Designing a minibinder against the C-terminal domain of Spo0A

A surface that mixes hydrocarbon with amides and positive charges poses a double problem: a binder must cover the nonpolar parts while giving partners to the polar groups it shields from water. Such is this site on the C-terminal domain of the Ruminococcus sporulation initiation factor Spo0A. All structures and binding effects here are computed, and none has been measured.

Target sequence: MNNVVAIIVKTLLNLGIAPNTKGYHYLRDVIFMCVTSNEHITNFSKTLYAKLADKYQTSECSIERAVRHAIKSGWYRHNEELAEKIFMNTLQSTNDIPTNSVFISTVSEWIRINCADLL

Starting 65-residue minibinder: NKLTLDERHKAQYEAMVADKDGPEDFEEVMKALLAAADPPMTYEEFEKLSLEEQIELYIKMMKEV

Folding the sequences together gives this model.
């Protein structure tokens, strides 16, 4: 089943991430790796960026910047109800845009927990 | 600022359709969504729908998160 990919795509679009950006593709791939892996994200966050850099033939720095841009660009157009469900402990401040690491880990964990029966 | 969720999803869809620099991204996104739809739908079948029907289906799929 391709349900995992569809859940990731729906979640990113609802969080305002534009699919015509490099950051969208990086986020989709890294979240897929996080959701389908049995390892904690903190154990392989450096490995994830290295894998993306190799796949897309670019630097980890470029990946980080593109991801940051995608998140910032869409943050104020997002589905507020979903964002509260996903980030409820990290979105208590009105102007906090999550960091790349917080965004990736929180979204991935939410998908693991709330969509486990679809995995 | 005061758009409903349905209106935001509609606007997002229309923006994806209008993006002349990203037709591959649109098709890739829609194939992924449609493959997971209940019932599943092929991209070819989706393309035969009217724009209004496409938007209604997109909004429905996006709410099922």
């Amino acid at each position: 089943m391709n349900n995992v990919v569809a859940i990731i795509v729906k979640t990113l679009l609802n969080l305002g991430i534009a699919p015509n950006t490099k950051g969208y593709h990086y986020l989709r791939d890294v979240i897929f790796m996080c959701v389908t892996s049995n390892e904690h994200i903190t154990n392989f966050s450096k490995t994830l960026y290295a894998k993306l850099a190799d796949k897309y033939q670019t630097s980890e720095c470029s990946i980080e910047r593109a991801v940051r841009h995608a998140i910032k660009s869409g943050w104020y157009r997002h589905n507020e109800e979903l964002a509260e469900k996903i980030f409820m402990n990290t979105l208590q401040s009105t102007n906090d845009i999550p960091t790349n690491s917080v965004f990736i880990s929180t979204v991935s964990e939410w998908i693991r927990i709330n969509c486990a029966d679809l995995l | 600022n005061k758009l409903t969720l349905d209106e935001r999803h509609k606007a997002q869809y229309e923006a994806m359709v209008a993006d002349k620099d990203g037709p591959e991204d649109f098709e890739e996104v829609m194939k992924a969504l449609l493959a997971a739809a209940d019932p599943p739908m092929t991209y070819e079948e989706f393309e035969k729908l009217s724009l209004e029907e496409q938007i209604e289906l997109y909004i429905k799929m996006m709410k099922e998160v």

At the start, binder helix 1 meets target Leu13, Asn14, Pro19 and Asn79. Helix 2 runs past target His25, Arg28, Pro19, Val9, Lys10 and Asn3, while helix 4 and the tail lie against target Lys10, Leu13, Asn14, Leu82 and Trp110. Each variant is made from, and compared with, the running best, initially this design.

What happens with K2N in the binder's opening loop and F26H in helix 2?

Prediction: The modelled interface improves, and both substitutions are carried forward. Neither position holds a steady target contact before or after, so the effect may be indirect. Elsewhere, binder Arg8 gains a hydrogen bond to the target Arg77 backbone and a salt bridge with target Glu80. Binder Tyr58 settles against target Leu13, while binder Met61 loses its backbone hydrogen bond to target Lys10.

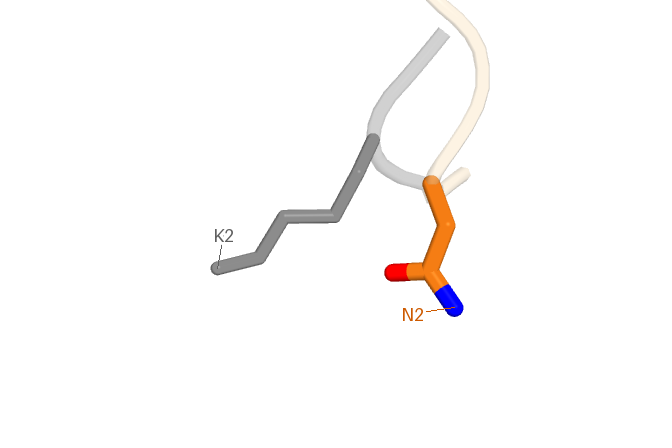
K2N, with the old side chain gray and the new one orange; target residues, blue in close-ups, are too distant to appear here. Throughout, dashed lines are the polar contacts of just the one model drawn; the text follows the consensus of the predictions, so the two can differ.

How does the binder fare with L5F in helix 1 and M61G in helix 4?

Prediction: There is a large predicted loss. Phenylalanine rests against target Asn79 as leucine does, and position 61 only grazes target Lys10 either way. Binder Arg8 loses its salt bridge. Glycine may destabilize helix 4, but its effect cannot be separated from that of the ring.

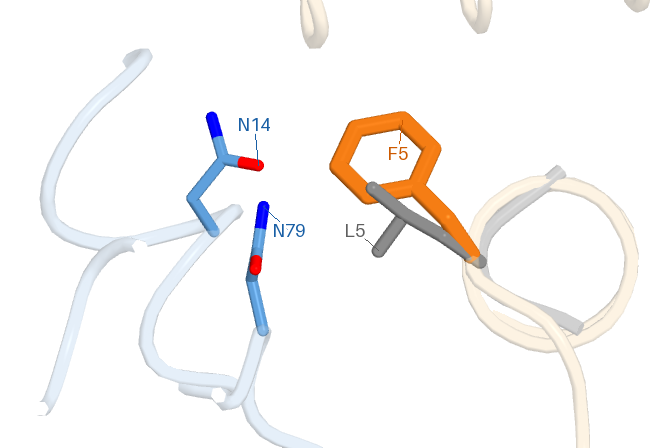
L5F beside target Asn14 and Asn79.

What if L5F is paired with M62Q in helix 4?

Prediction: Predicted affinity decreases sharply. Binder Phe5 again meets target Asn79. Glutamine keeps methionine's contact with target Leu13 and adds a hydrogen bond to Asn14, but gives up packing against Lys10. The new bond may be poor compensation for nonpolar contact, although L5F and the loss of binder Arg8's salt bridge recur here too.

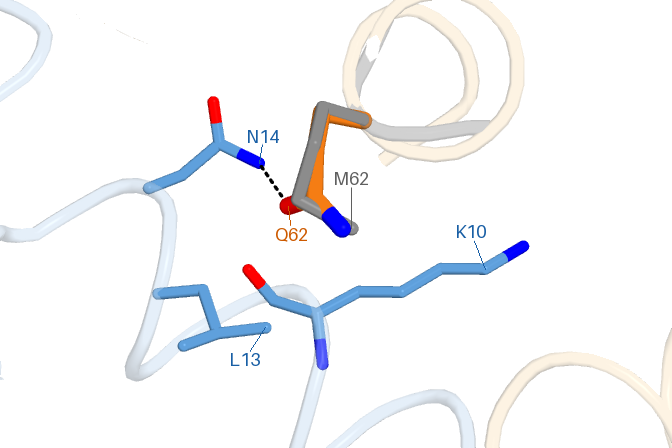
M62Q with target Lys10, Leu13 and Asn14.

What follows from E28N in helix 2 together with M62G?

Prediction: Predicted binding is greatly reduced, and the binder cannot be placed reliably on the target. Asparagine lacks the charge that pairs binder Glu28 with target Arg28, and glycine has no side chain to cover target Lys10 and Leu13. Either removal could be responsible.

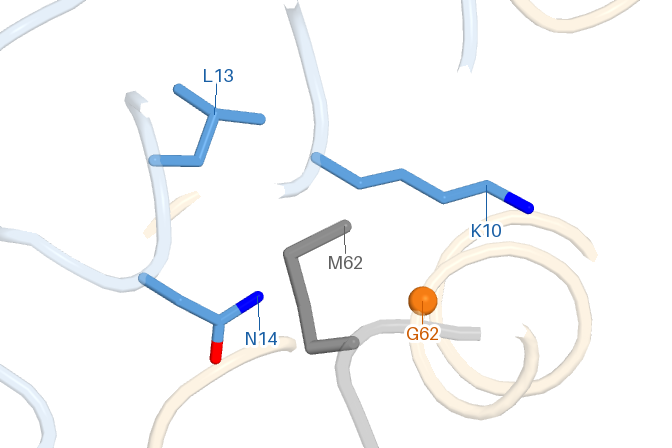
M62G near target Lys10, Leu13 and Asn14.

How do L33I in helix 2 and E47Q in helix 3 affect the design?

Prediction: Predicted affinity increases, making this the running best. Isoleucine lies against target Val9 and Lys10 just as leucine does, and position 47 has no lasting target contact in either form. Branching nearer the backbone may fit this patch more snugly, but the contacts do not explain the gain.

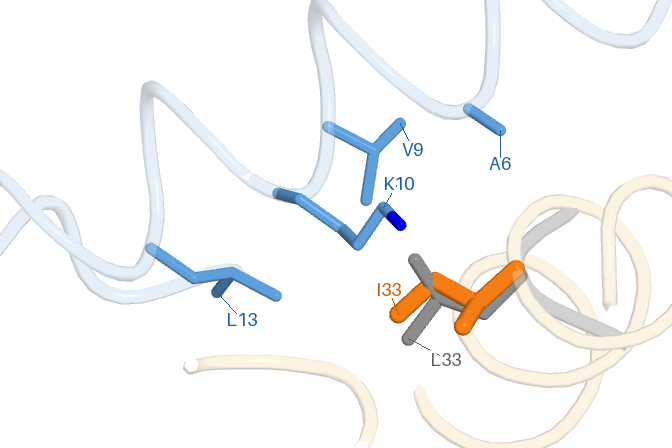
L33I among target Ala6, Val9, Lys10 and Leu13.

What is the effect of Y58E in helix 4 and V65D at the binder's tail?

Prediction: The modelled interface deteriorates severely, leaving no dependable binding arrangement. In the running best, Tyr58 brushes target Leu13 and Val65 sits against target Lys10 and Leu82. Carboxylates are costly to remove from water, so they probably suit these partly nonpolar surroundings badly, even with a lysine nearby.

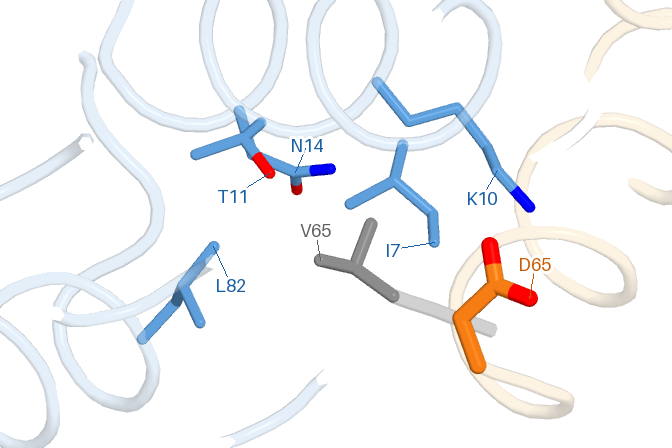
V65D laid onto the earlier design's pose, with target Ile7, Lys10, Thr11, Asn14 and Leu82.

What do Q12F in helix 1 and D19Q in the following loop do?

Prediction: The pair is predicted to impair binding. Phenylalanine contacts target Leu13 and Gly16 but cannot reproduce glutamine's hydrogen bond to the Leu13 backbone. Binder position 19 still hydrogen-bonds to target Asn20, though without its charge. These polar losses may outweigh the added packing, which includes binder Val29 against target Val9 and Tyr24.

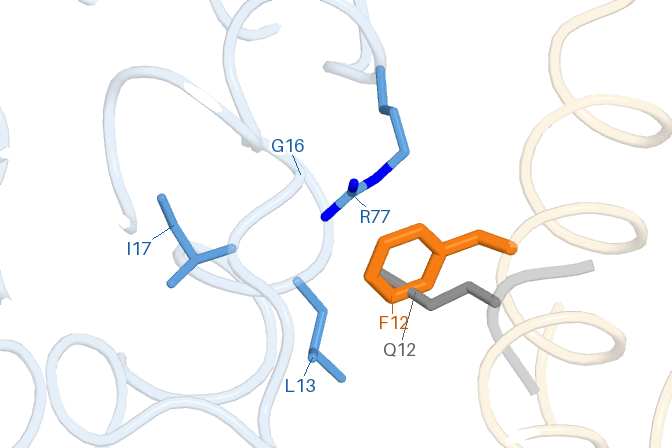
Q12F with target Leu13, Gly16, Ile17 and Arg77.

How does H9Y in helix 1 work out alongside P23A and A32I in helix 2?

Prediction: The result is a predicted gain, and all three enter the running best. Tyrosine keeps histidine's hydrogen bond to target Asn14, leans against that residue and also bonds to Asn79. Where binder Ala32 only skims the surface, isoleucine engages target Val5, Ala6 and Val9. Position 23 remains without a steady contact, and binder His26 now meets target Pro19 as binder Met16 leaves it. Longer polar reach and better nonpolar filling are both plausible contributors.

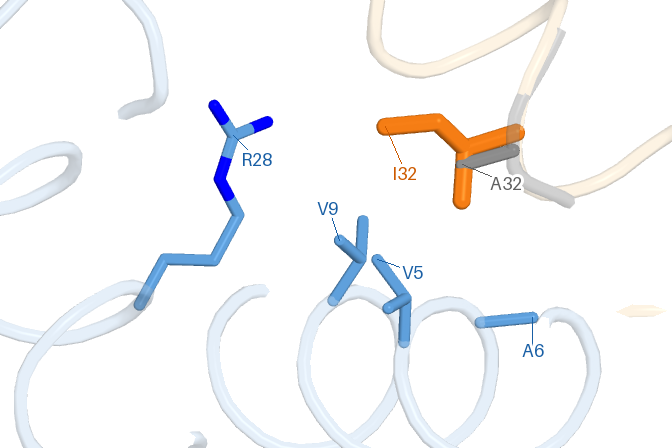
A32I facing target Val5, Ala6, Val9 and Arg28.

What comes of combining D19L with I32Y?

Prediction: Predicted affinity decreases steeply. Leucine touches target Asn20 but cannot hydrogen-bond to it as aspartate does. Tyrosine keeps target Val5 and Val9 while trading Ala6 for Arg28, suggesting a ring too long for the patch. Binder Leu5 and Tyr9 also lose their hold on target Asn79.

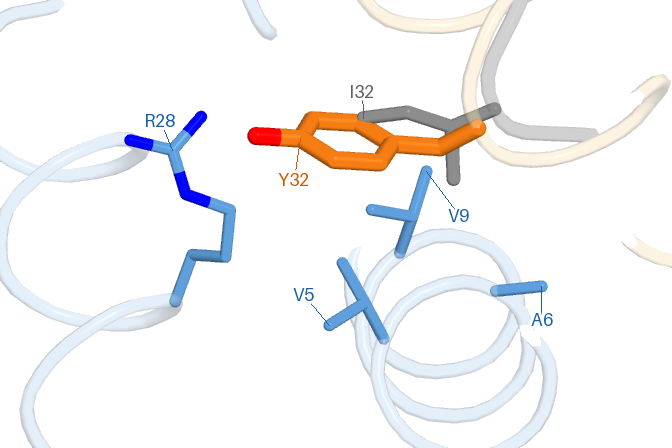
I32Y with target Val5, Ala6, Val9 and Arg28.

And if D19L comes with A36L in helix 2?

Prediction: Again the predicted loss is large. The hydrogen bond to target Asn20 gives way to simple packing, and binder position 36 shifts from target Asn3 to Ala6. Two large losses sharing D19L suggest that Asn20 needs a polar partner, though neither variant isolates that substitution.

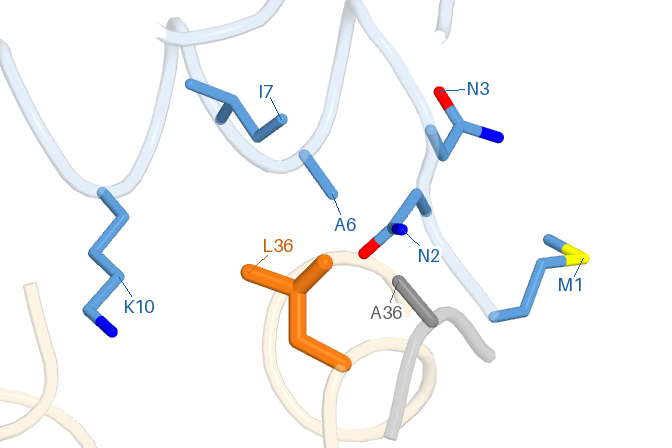
A36L near target Asn3, Ala6, Ile7 and Lys10.

How does the design respond to D25K and I33L in helix 2, plus Y58F?

Prediction: The modelled interface deteriorates. Lysine retains aspartate's hydrogen bond to target His25 but leaves Pro19, and its positive charge may be unwelcome on a face bearing target Arg28. Binder Leu33 touches target Ala6 as well as Val9 and Lys10, while position 58 stays at the fringe of target Leu13.

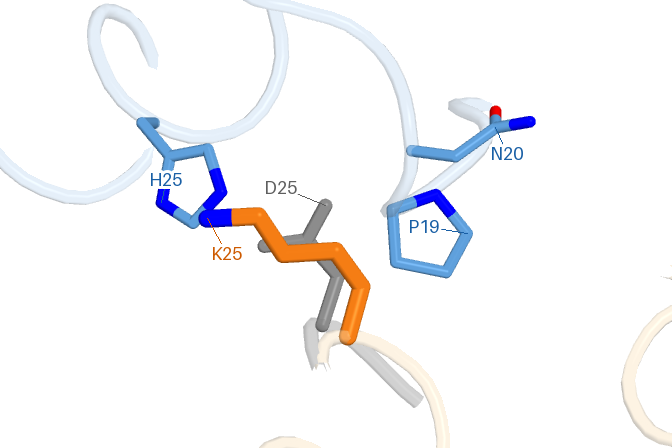
D25K beside target Pro19, Asn20 and His25.

What happens when helix 2 takes A23E, H26L and I32Y?

Prediction: Predicted binding is reduced. Position 23 still has no regular partner, leucine loses histidine's contact with target Pro19, and tyrosine again fails to cover target Ala6. The repeat hints that compact isoleucine fits binder position 32 better.

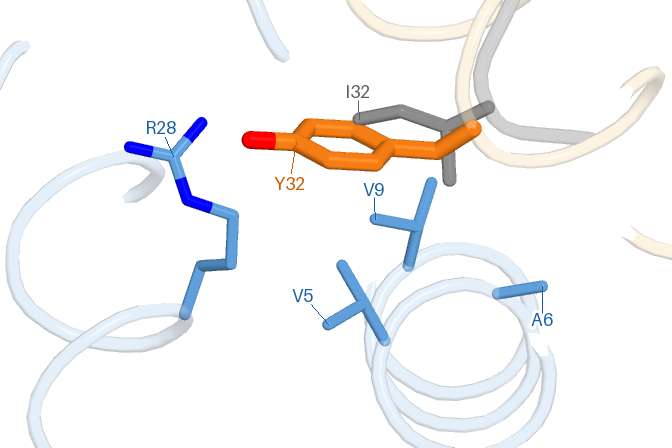
I32Y alongside target Val5, Ala6, Val9 and Arg28.

What about E64Q and V65I at the binder's C terminus?

Prediction: Predicted binding is essentially unchanged, so the running best stays. Position 64 goes from a glancing contact with target Lys10 to a backbone hydrogen bond. Isoleucine keeps valine's contact with target Lys10 and exchanges Trp110 for Thr11. The tail seems to tolerate these conservative changes.

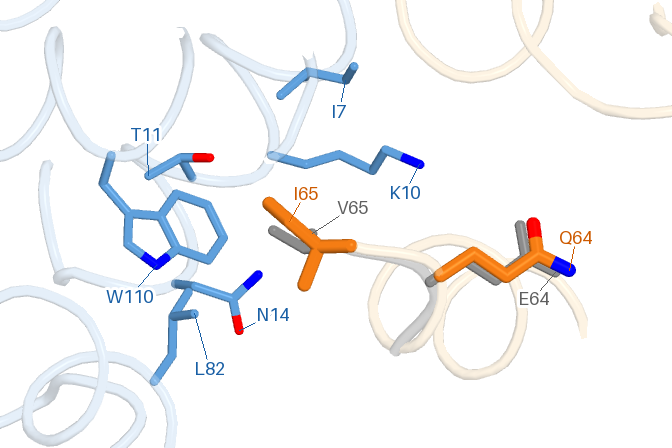
V65I and E64Q with target Lys10, Thr11, Leu82 and Trp110.

Where do D25E and H26S leave the design?

Prediction: Predicted affinity decreases. Glutamate preserves the charge and the contact with target Pro19, yet loses aspartate's packing against Asn20 and its hydrogen bond to His25. Serine does not maintain histidine's contact with target Pro19. Side-chain length, then, may matter here as well as charge.

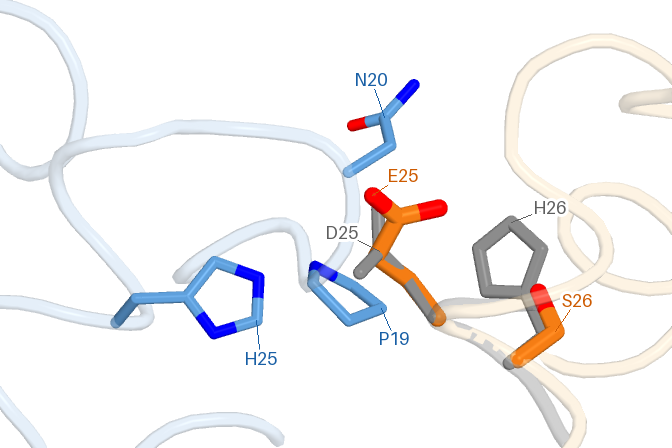
D25E and H26S near target Pro19, Asn20 and His25.

What results from H26I together with I33F?

Prediction: These substitutions are predicted to impair binding severely. Binder Ile26 still meets target Pro19, and Phe33 reaches target Leu13 in addition to Val9 and Lys10. However, binder Leu5, Ala36 and Val65 lose contact with target Asn79, Asn3 and Lys10, respectively. A bulky central ring may pry the edges of the interface apart.

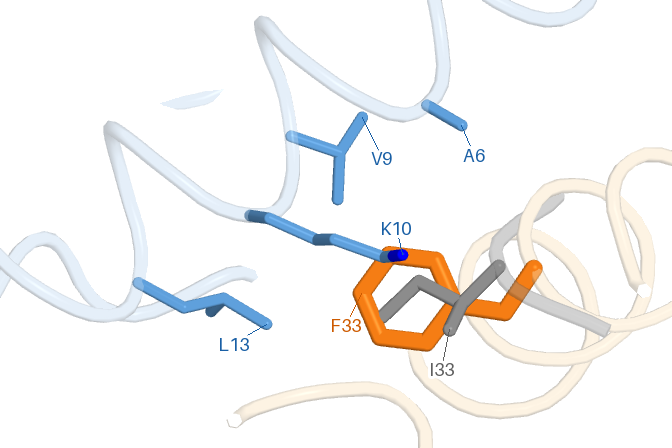
I33F among target Ala6, Val9, Lys10 and Leu13.

How do R8Y in helix 1 and I33N compare with the running best?

Prediction: They bring a large predicted loss. Tyrosine replaces arginine's hydrogen bond to the target His78 backbone with one to the Leu13 backbone, and lies against target His78 and Asn79. Binder Tyr9 loses its bond to Asn79. Asparagine keeps target Lys10 but abandons Val9, plausibly because an amide is a poor match for valine's hydrocarbon.

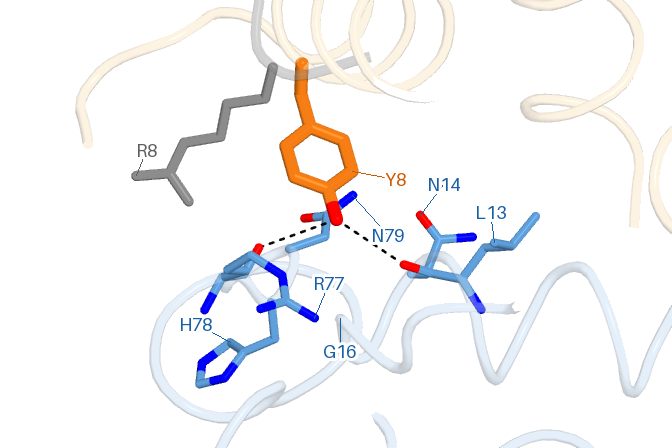
R8Y with target Leu13, Arg77, His78 and Asn79.

What do the leucines of R8L and D25L bring?

Prediction: Predicted binding is reduced. Both find contacts, binder Leu8 with target Arg77 and His78, and binder Leu25 with target Pro19 and Asn20. Neither side chain can make the former hydrogen bonds, to the target His78 backbone and His25. Packing appears an inadequate replacement, even though binder Glu28 picks up a bond to His25.

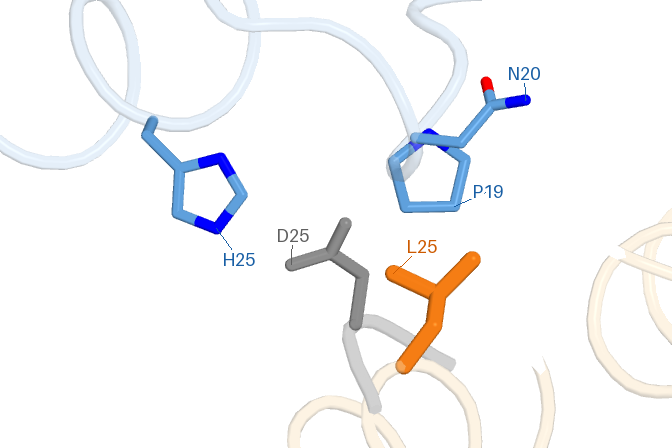
D25L beside target Pro19, Asn20 and His25.

How does the binder fare with L5A, Y9Q and A36S?

Prediction: The modelled interface deteriorates. Binder Ala5 scarcely reaches target Asn79, and binder Gln9 bonds to target Asn14 but no longer to Asn79. Serine makes only faint contact where alanine rests on target Asn3. Binder Arg8 also loses its bond to target His78, suggesting a looser grip of helix 1 on that loop.

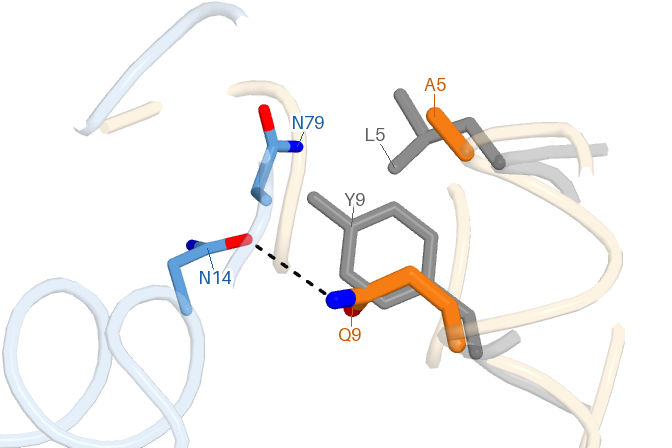
Y9Q and L5A with target Asn14 and Asn79.

What is the effect of I33M combined with A36L?

Prediction: Predicted affinity decreases. Methionine covers target Val9 and Lys10 as isoleucine does, and leucine adds target Ala6 to the Asn3 contact. Binder Met62 shifts its packing from target Lys10 to Asn14. These contacts offer no clear explanation, though methionine's flexibility or crowding at position 36 could contribute.

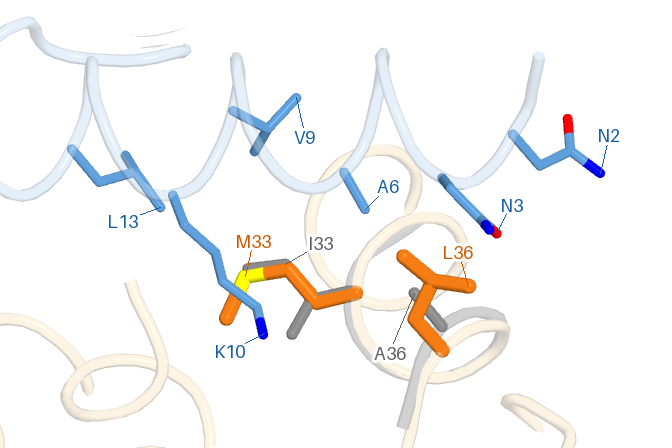
I33M and A36L near target Asn3, Ala6, Val9 and Lys10.

The best design overall carries K2N, H9Y, P23A, F26H, A32I, L33I and E47Q. Its predicted binding is greatly improved over the start, and its interface is modelled with confidence.

Final sequence: NNLTLDERYKAQYEAMVADKDGAEDHEEVMKIILAAADPPMTYEEFQKLSLEEQIELYIKMMKEV

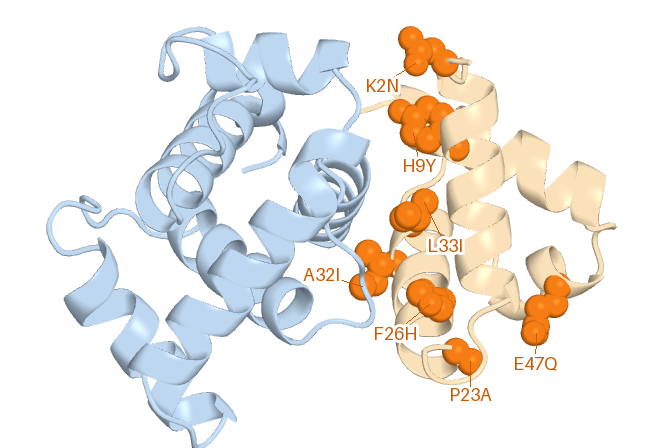
The whole final complex, with the target pale blue, the binder pale orange and side chains that differ from the start as orange spheres.

Because substitutions come in groups, preferences at single positions remain inferences. The predictions favor an aliphatic center: binder Val29, Ile32 and Ile33 over the patch formed by target Val5, Ala6, Val9 and Lys10, with a small alanine at position 36. Beside it, they favor binder Met62 against target Lys10 and Leu13, and valine or isoleucine at position 65.

Around this center, they favor polar side chains of suitable reach. Binder Arg8 and Gln12 bond to the target backbone, and binder Tyr9 spans target Asn14 and Asn79, with binder Leu5 packed alongside. Binder Asp19, Asp25 and Glu28 pair with target Asn20, His25 and Arg28, respectively, while binder His26 rests on target Pro19.

The predictions disfavor replacing the binder's hydrogen-bonding groups at 8, 12, 19 or 25 with hydrocarbon, putting aromatic rings at 5, 32 or 33, and enlarging position 36. They also argue against amides at 33 or 62, acids at 58 and 65 together, and glycine in helix 4.